The antibody Fv covers a patch of strands and adjoining loops on a DUF2577 domain-containing protein, where valine, methionine and isoleucine side chains lie among charged groups and exposed backbone. All structures and outcomes described here come from computation, and none has been measured.

Target sequence: MAKNITEIIREICERSMPNIVTGVVSEVAPLRIMLVDDMNIQLSAQSLIVPSDRLPFKIGEQLYLLAVNRNKIYYILDRV

Starting design: VH: QVQLVQSGAEVKKPGASVKVSCKASGYTFEEGLISWVRQAPGQGLEWMGWILPSVGKPNYAQKLQGRVTMTTDTSTSTAYMELRSLRSDDTAVYYCARLETVEGTSRELWGRGTLVTVSS VL: DIQMTQSPSSVSASVGDRVTITCRASQGIETALAWYQQKPGKAPKLLIYAASNLQSGVPSRFSGSGSGTDFTLTISSLQPEDFATYYCQQRDDTPYTFGGGTKVEIK

Predicted structure:
């Protein structure tokens, strides 16, 4: 049955909030990053915002990522 | 000097398990990725999955999910691939390969392969 | 899964010939493509990564090109040690599938 408006608003807000997650570098050329908490999720250039002052990365490095836009865009913040 | 040394050939019966080892001497084990690839006789290459020793977590090919376990032992610089519930079509040469970063570029090295024969 | 269609399945060539092998991905993979050489009884050897970058120690007669869905491996002047089977592999999304292979044979 349909949820009440408060439940719908809560779900939208929760899905839209940014969060900090950890990634691990699986490939450097082209750059590929896996989510540590779900290794079935691979991030590529379309999903990554890469700060130039953090390059270059190494395979196996862990990175803090800011997940935004309902987990569609990930900003690389810094190395773990 | 980096080398990958794989365990020796094995003969197994259907329903058994096999565990292949891959020792990665001469480098920092956690600064890379270990992938596993198999090749049935006369056939092409099939990607099985990989593991990142830095986080100790694998990614498996979906068709093998539930039958395969990939692990690492950092203290011995060794990766393992275990395949359970073996079938005759699992007969193949099993390769490990290490992908690593050298000066911002990728380098990949392969083991010599481990023949696993599954026969009744 | 990303399908990799490799052609031709075999080619007969002579020493000194230019050989071109193609690989097509079922969806865009940017430049996340590798090329391998495999001789009988041996492990595959990485030749090209990221579509066009030569692995260290690979002769300059090998070159790779392409992006998106269509990729090419070229051997500019075939040598006796180049008779082997060649595979492409996409590295864009798991499972990292291989092409079916191209056997390069002596004519």
């Amino acid at each position: 049955m349909a949820k009440n408006i408060t439940e719908i608003i809560r779900e939208i807000c929760e899905r839209s909030m940014p969060n900090i997650v950890t990634g691990v570098v699986s490939e450097v050329a082209p750059l590929r990053i896996m989510l540590v908490d779900d290794m079935n999720i691979q991030l590529s250039a379309q999903s990554l915002i890469v700060p130039s002052d953090r390059l270059p990365f190494k395979i196996g490095e862990q990175l803090y990522l800011l997940a935004v836009n309902r987990n569609k865009i990930y900003y690389i913040l810094d190395r773990v | 000097q980096v080398q990958l040394v794989q365990s020796g050939a094995e003969v197994k019966k259907p329903g058994a398990s096999v565990k292949v080892s891959c020792k990665a001497s001469g480098y920092t084990f956690e600064e890379g990725l270990i992938s596993w690839v198999r090749q049935a006789p006369g056939q092409g290459l099939e990607w099985m999955g990989w593991i990142l020793p830095s986080v100790g977590k694998p990614n498996y090919a979906q068709k093998l999910q539930g039958r395969v376990t990939m692990t690492t032992d950092t203290s011995t610089s060794t990766a393992y691939m275990e395949l359970r519930s073996l079938r005759s079509d699992d007969t193949a040469v099993y390769y490990c390969a290490r992908l690593e970063t050298v000066e911002g570029t990728s380098r990949e090295l392969w083991g010599r392969g481990t023949l696993v024969t599954v026969s009744s | 899964d990303i399908q990799m269609t490799q052609s031709p399945s075999s080619v007969s060539a002579s020493v000194g010939d230019r050989v071109t092998i193609t690989c097509r991905a079922s969806q865009g993979i940017e430049t996340a493509l590798a090329w391998y050489q495999q001789k009988p009884g041996k492990a595959p050897k990485l030749l090209i990564y990221a579509a066009s970058n030569l692995q260290s120690g690979v002769p300059s007669r090998f070159s790779g090109s392409g992006s998106g869905t269509d990729f090419t491996l070229t051997i500019s002047s075939l040598q006796p040690e180049d008779f082997a089977t060649y595979y492409c592999q996409q590295r864009d999304d798991t499972p990292y599938t291989f092409g079916g292979g191209t056997k390069v044979e002596i004519k």

Numbering is sequential along each chain. Binder residues are marked heavy or light, and unmarked residues belong to the target. Each step mutates the template, the best design so far.

The first step changes heavy serine 54 to leucine, and predicted affinity falls. The serine, in CDR-H2, rests against Gly60 and hydrogen-bonds to its backbone, whereas leucine only grazes Gln62. Nearby contacts shift, but losing a small polar group suited to exposed backbone is the likely cost. The template is retained.

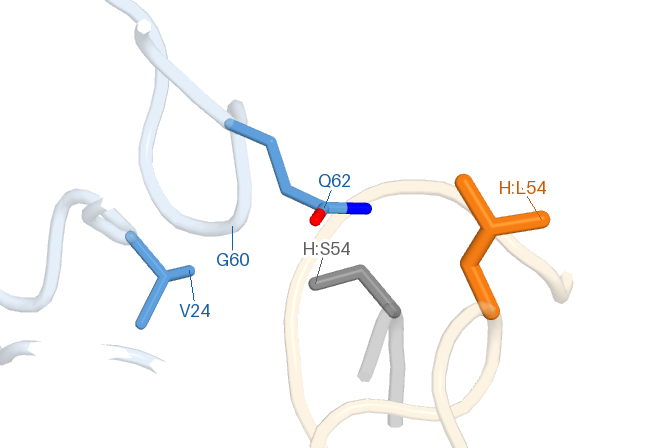
Heavy serine 54 to leucine near Val24, Gly60 and Gln62, with the old side chain gray, the new one orange and target residues blue. In every panel, a dashed line is a polar contact in that particular model; the description keeps to bonds found in a majority of the models.

Mutating heavy leucine 52 to phenylalanine and light aspartate 92 to asparagine is predicted to enhance affinity. The leucine contacts only Val24, while the larger ring also reaches Ser26, Met34 and Met39, a largely nonpolar surface. In CDR-L3, light Asn92 replaces a salt bridge to Arg32 with a hydrogen bond, and heavy Gly32 gains a backbone hydrogen bond to Ile59. Broader packing plausibly helps, although neither mutation is tested alone. Both enter the template.

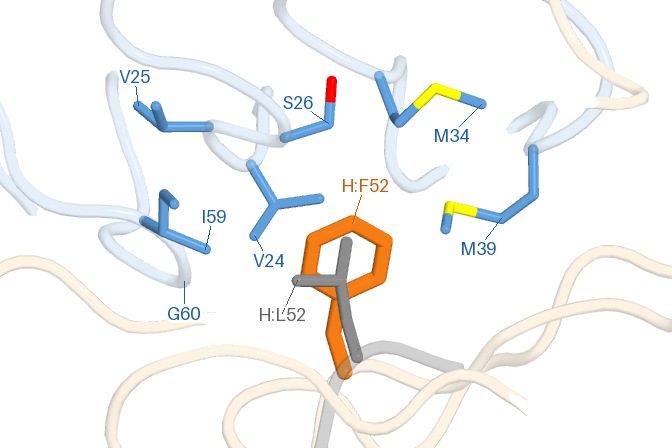
Heavy leucine 52 to phenylalanine beside Val24, Ser26, Met34 and Met39.

With heavy glycine 32 to leucine and heavy serine 106 to glycine, the variant is a far weaker binder in the model. No reliable placement on the target emerges. In the template, heavy Gly32 of CDR-H1 bonds backbone to backbone with Ile59, while heavy Ser106 of CDR-H3 merely brushes Val28 and Ile59. Leucine may obstruct that close backbone approach, but glycine could also loosen CDR-H3. Neither mutation is kept.

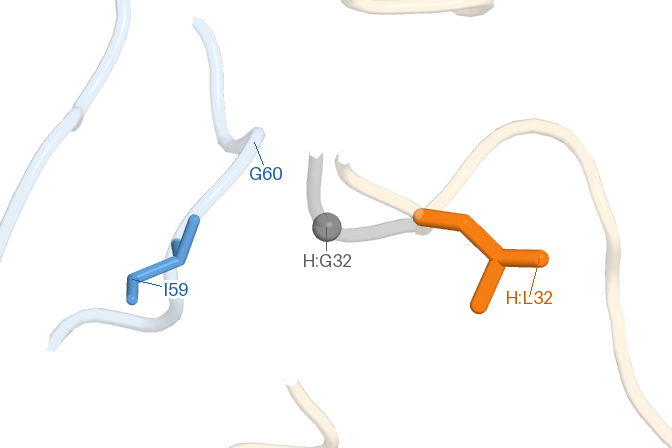
Heavy glycine 32 to leucine beside Ile59 and Gly60.

When light tyrosine 96 is changed to arginine, the template is predicted to be outperformed. The tyrosine, in CDR-L3, lies against Gln42 and hydrogen-bonds to it. Arginine instead forms a salt bridge with Glu27 and a hydrogen bond to the Ser26 backbone, while light Asn92 picks up a backbone bond to Gln42. A long, positive side chain appears well matched to this acidic spot, and it joins the template.

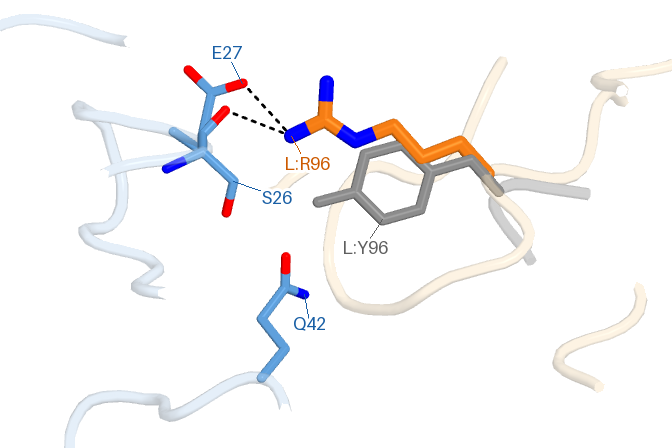
Light tyrosine 96 to arginine among Ser26, Glu27 and Gln42.

The variant combining heavy phenylalanine 52 to histidine, heavy serine 106 to aspartate and light isoleucine 29 to valine loses predicted strength. Histidine keeps Val24 but leaves Ser26, Met34 and Met39 for Gly60 and Gln62, bonding to the Gly60 backbone as heavy Ser54 lets go of it. Aspartate brings a negative charge close to Glu27. Light residue 29 hardly reaches Arg32 in either form. Lost methionine packing and charge repulsion are both plausible causes, and the template stands.

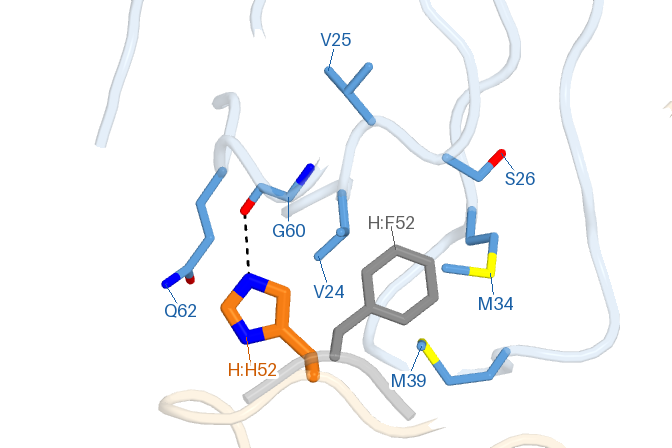
Heavy phenylalanine 52 to histidine, shown with Val24, Met34, Met39, Gly60 and Gln62.

The next step makes heavy phenylalanine 52 to arginine, heavy serine 54 to phenylalanine and light arginine 91 to methionine, and predicted affinity drops sharply. The model finds no dependable binding arrangement. The mutations remove the ring over the methionines, the hydroxyl that bonds to Gly60 and a salt bridge to Glu27. Their individual costs cannot be separated, and all are discarded.

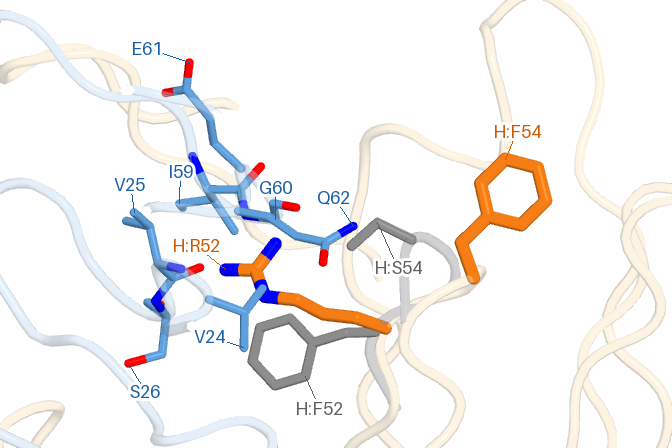
Heavy phenylalanine 52 to arginine and serine 54 to phenylalanine, overlaid on the template's pose near Val24, Ser26, Gly60 and Gln62.

Heavy glutamate 100 to tryptophan, threonine 101 to alanine and threonine 105 to arginine, all in CDR-H3, are together predicted to improve on the template. Heavy Ala101 gives up the threonine's contact with Lys58 and hydrogen bond to the Ile59 backbone, settling against Val28 and Ile59. Heavy Trp100, like the glutamate, only skims Ile59, and the previously unengaged heavy position 105 just reaches Val28. Heavy Ser106 now bonds to Glu27, and light Tyr49 meets Ala29. The loop may sit better as a whole, and all three mutations are carried forward.

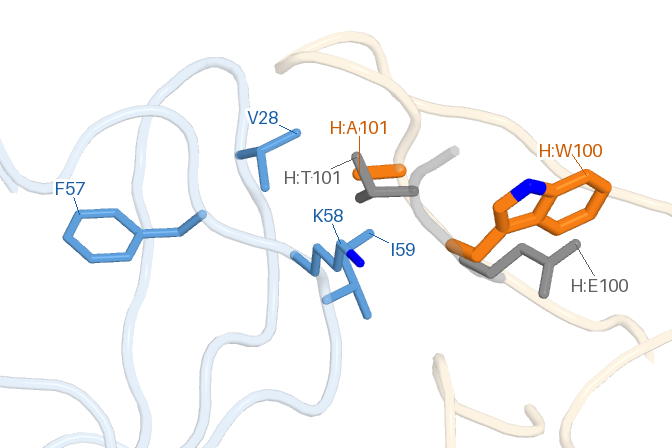
Heavy threonine 101 to alanine and glutamate 100 to tryptophan near Val28, Lys58 and Ile59.

With heavy lysine 57 to arginine and heavy glycine 104 to arginine, the design is a weaker predicted binder. Heavy Arg57 preserves the lysine's packing against Val36 and Met39 and its bond to the Val36 backbone, but lacks the salt bridge to Asp37. Heavy Arg104 lies against Leu55 and Pro56 where glycine made only glancing contact, and light Tyr49 leaves Ala29. The new packing apparently fails to offset these losses, so the template is unchanged.

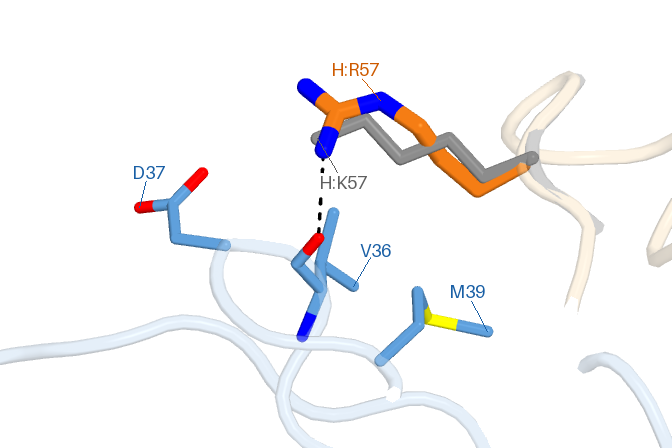
Heavy lysine 57 to arginine beside Val36, Asp37 and Met39.

If heavy alanine 101 to tyrosine, light tyrosine 49 to leucine and light arginine 96 to threonine are applied, the template remains the better predicted binder. Heavy Tyr101 adds Pro56 and Lys58 to the alanine's partners. However, light Leu49, a framework residue, loses Ala29, light Thr96 reaches neither Ser26 nor Glu27, and heavy Ser106 releases Glu27. Weaker engagement of Glu27 would fit the earlier gain from light Arg96. The mutations are dropped.

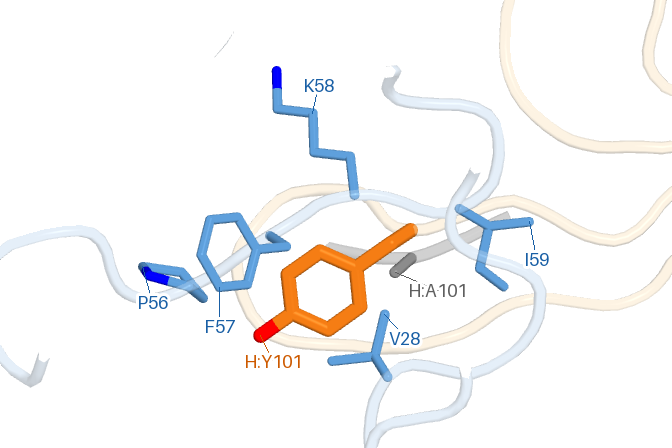
Heavy alanine 101 to tyrosine among Val28, Pro56, Lys58 and Ile59.

The variant with heavy asparagine 59 to histidine and light threonine 31 to proline roughly keeps the template's predicted strength. Histidine retains the Met34 contact and the hydrogen bond to the Met39 backbone, and adds packing with Met39 and Asn40 and a bond to Asn40. Proline loses a marginal contact with Pro30, and light Arg96 loses its bond to Ser26. Gains and losses may cancel, and neither mutation is adopted.

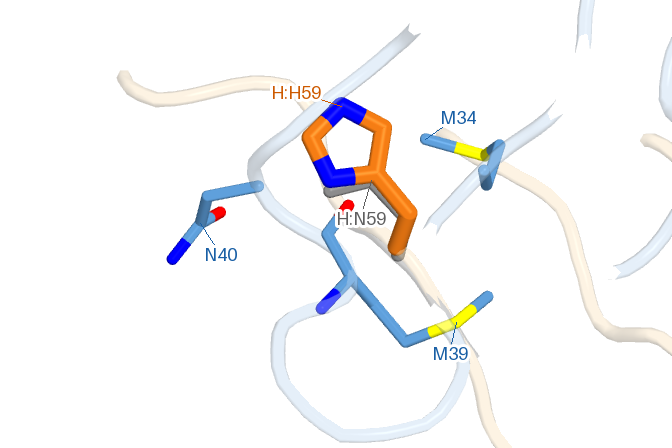
Heavy asparagine 59 to histidine beside Met34, Met39 and Asn40.

Heavy leucine 33 to tyrosine, proline 58 to methionine and asparagine 59 to phenylalanine modify the binder next, and predicted affinity falls steeply. Heavy Tyr33 still meets Ile59, and heavy residue 58 stays at the fringe of Met39. Unlike asparagine or histidine, heavy Phe59 cannot donate a side-chain hydrogen bond to the Met39 backbone, and it contacts only Asn40. Heavy Lys57 also loses its polar links to Val36 and Asp37, suggesting a disturbed CDR-H2. The template is retained.

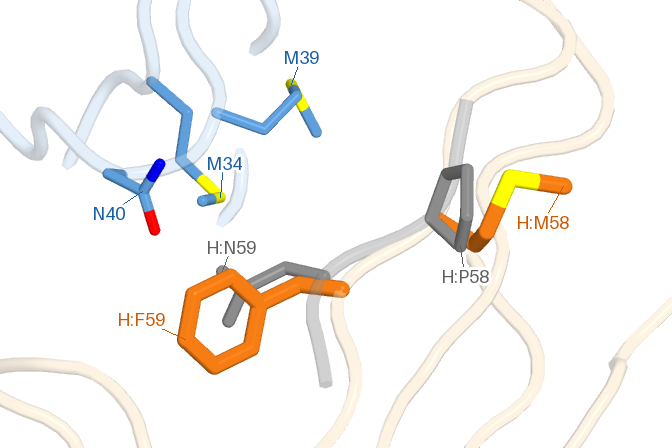
Heavy asparagine 59 to phenylalanine and proline 58 to methionine near Met34, Met39 and Asn40.

Light isoleucine 29 to valine, now on its own, is predicted to preserve affinity. Both side chains, in CDR-L1, make only slight contact with Arg32. This suggests that the heavy-chain mutations caused the loss when it appeared alongside them. The template keeps isoleucine.

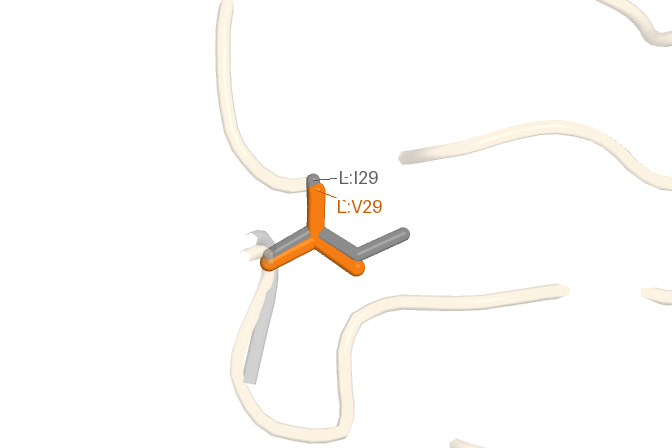
Light isoleucine 29 to valine, with no target residue close enough to be drawn.

Carrying heavy serine 54 to glutamine, proline 58 to tyrosine and serine 106 to isoleucine, the variant is a weaker binder by prediction. Glutamine loses the Gly60 backbone bond, and isoleucine trades the Glu27 hydrogen bond for packing against Val28. Heavy Tyr58 remains peripheral, yet heavy Lys57 again loses its polar links to Val36 and Asp37. Since both replacements of heavy Pro58 coincide with that loss, the proline may help position its neighbor. No mutation is kept.

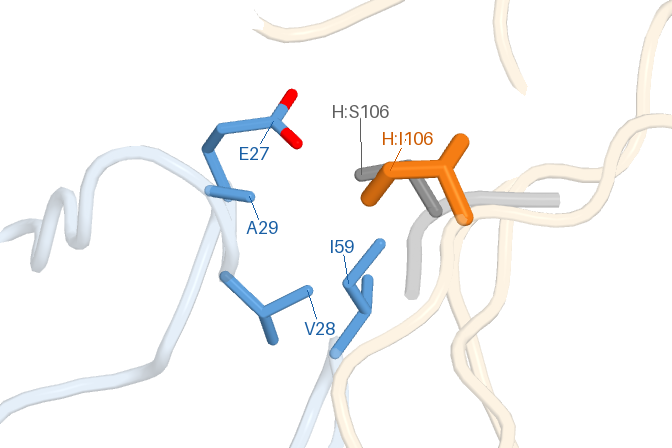
Heavy serine 106 to isoleucine near Glu27, Val28, Ala29 and Ile59.

When light threonine 94 becomes isoleucine, the template is approximately matched in predicted affinity. The threonine, in CDR-L3, only brushes Met34 and Gln42, whereas isoleucine sits against Met34 and Asn40. Heavy Asn59 meanwhile leaves Met34 and bonds to Asn40, so packing seems to be redistributed with little net gain. The threonine stays.

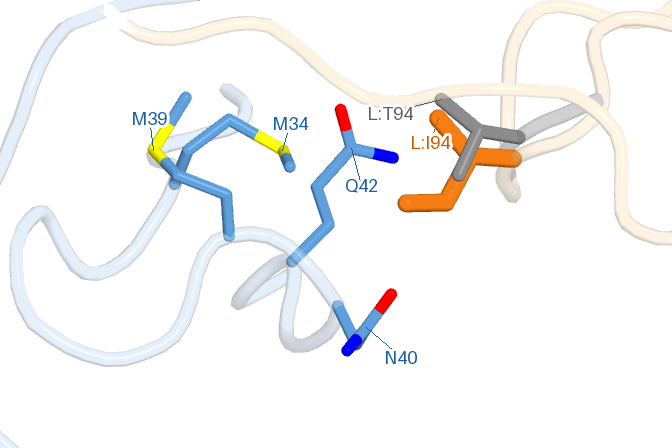
Light threonine 94 to isoleucine among Met34, Met39, Asn40 and Gln42.

The light arginine 91 to alanine variant keeps about the same predicted strength. Its salt bridge to Glu27 disappears, and alanine scarcely reaches Glu27 or Arg32. Light Arg96 and heavy Ser106 also engage Glu27, which may make this bridge dispensable. The template is unchanged.

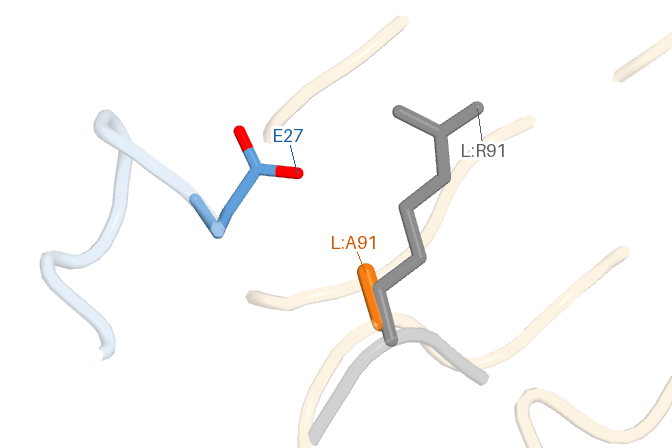
Light arginine 91 to alanine beside Glu27.

The best design is therefore the template from the seventh step, predicted to bind far better than the starting design, with a confidently modelled interface. It carries heavy Phe52, Trp100, Ala101 and Arg105, together with light Asn92 and Arg96.

Final design: VH: QVQLVQSGAEVKKPGASVKVSCKASGYTFEEGLISWVRQAPGQGLEWMGWIFPSVGKPNYAQKLQGRVTMTTDTSTSTAYMELRSLRSDDTAVYYCARLWAVEGRSRELWGRGTLVTVSS VL: DIQMTQSPSSVSASVGDRVTITCRASQGIETALAWYQQKPGKAPKLLIYAASNLQSGVPSRFSGSGSGTDFTLTISSLQPEDFATYYCQQRNDTPRTFGGGTKVEIK

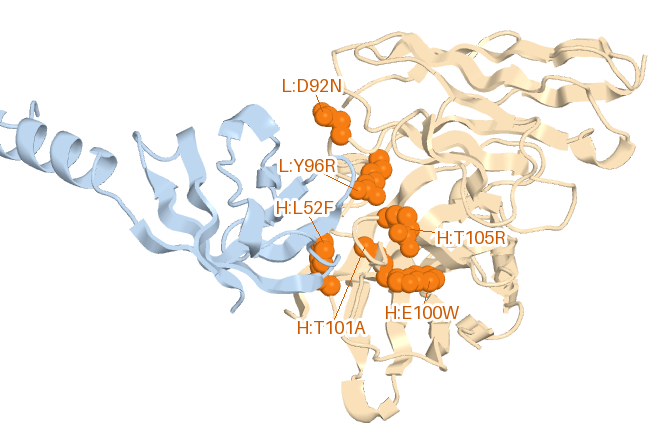
The final complex, with the target pale blue, the binder pale orange and side chains that differ from the start as orange spheres.

On this target, the predictions favor a nonpolar aromatic ring at heavy 52 over Val24, Met34 and Met39, and compact residues at heavy 32 and 101 near Ile59. Exposed backbone is best met by hydrogen-bond donors: serine at heavy 54 for Gly60, lysine at heavy 57 for Val36 and the nearby Asp37 side chain, and asparagine or histidine at heavy 59 for Met39. Glu27 favors arginine at light 96, supported by serine at heavy 106, while light Glu30 and Asn92 engage Arg32. Light 29, 91 and 94 tolerate the substitutions tried.

The predictions disfavor larger side chains at heavy 54, polar or charged replacements at heavy 52, negative charge beside Glu27 and loss of heavy Pro58. Of these, only leucine at heavy 54 is tested alone, so the other cautions are inferred from combined mutations.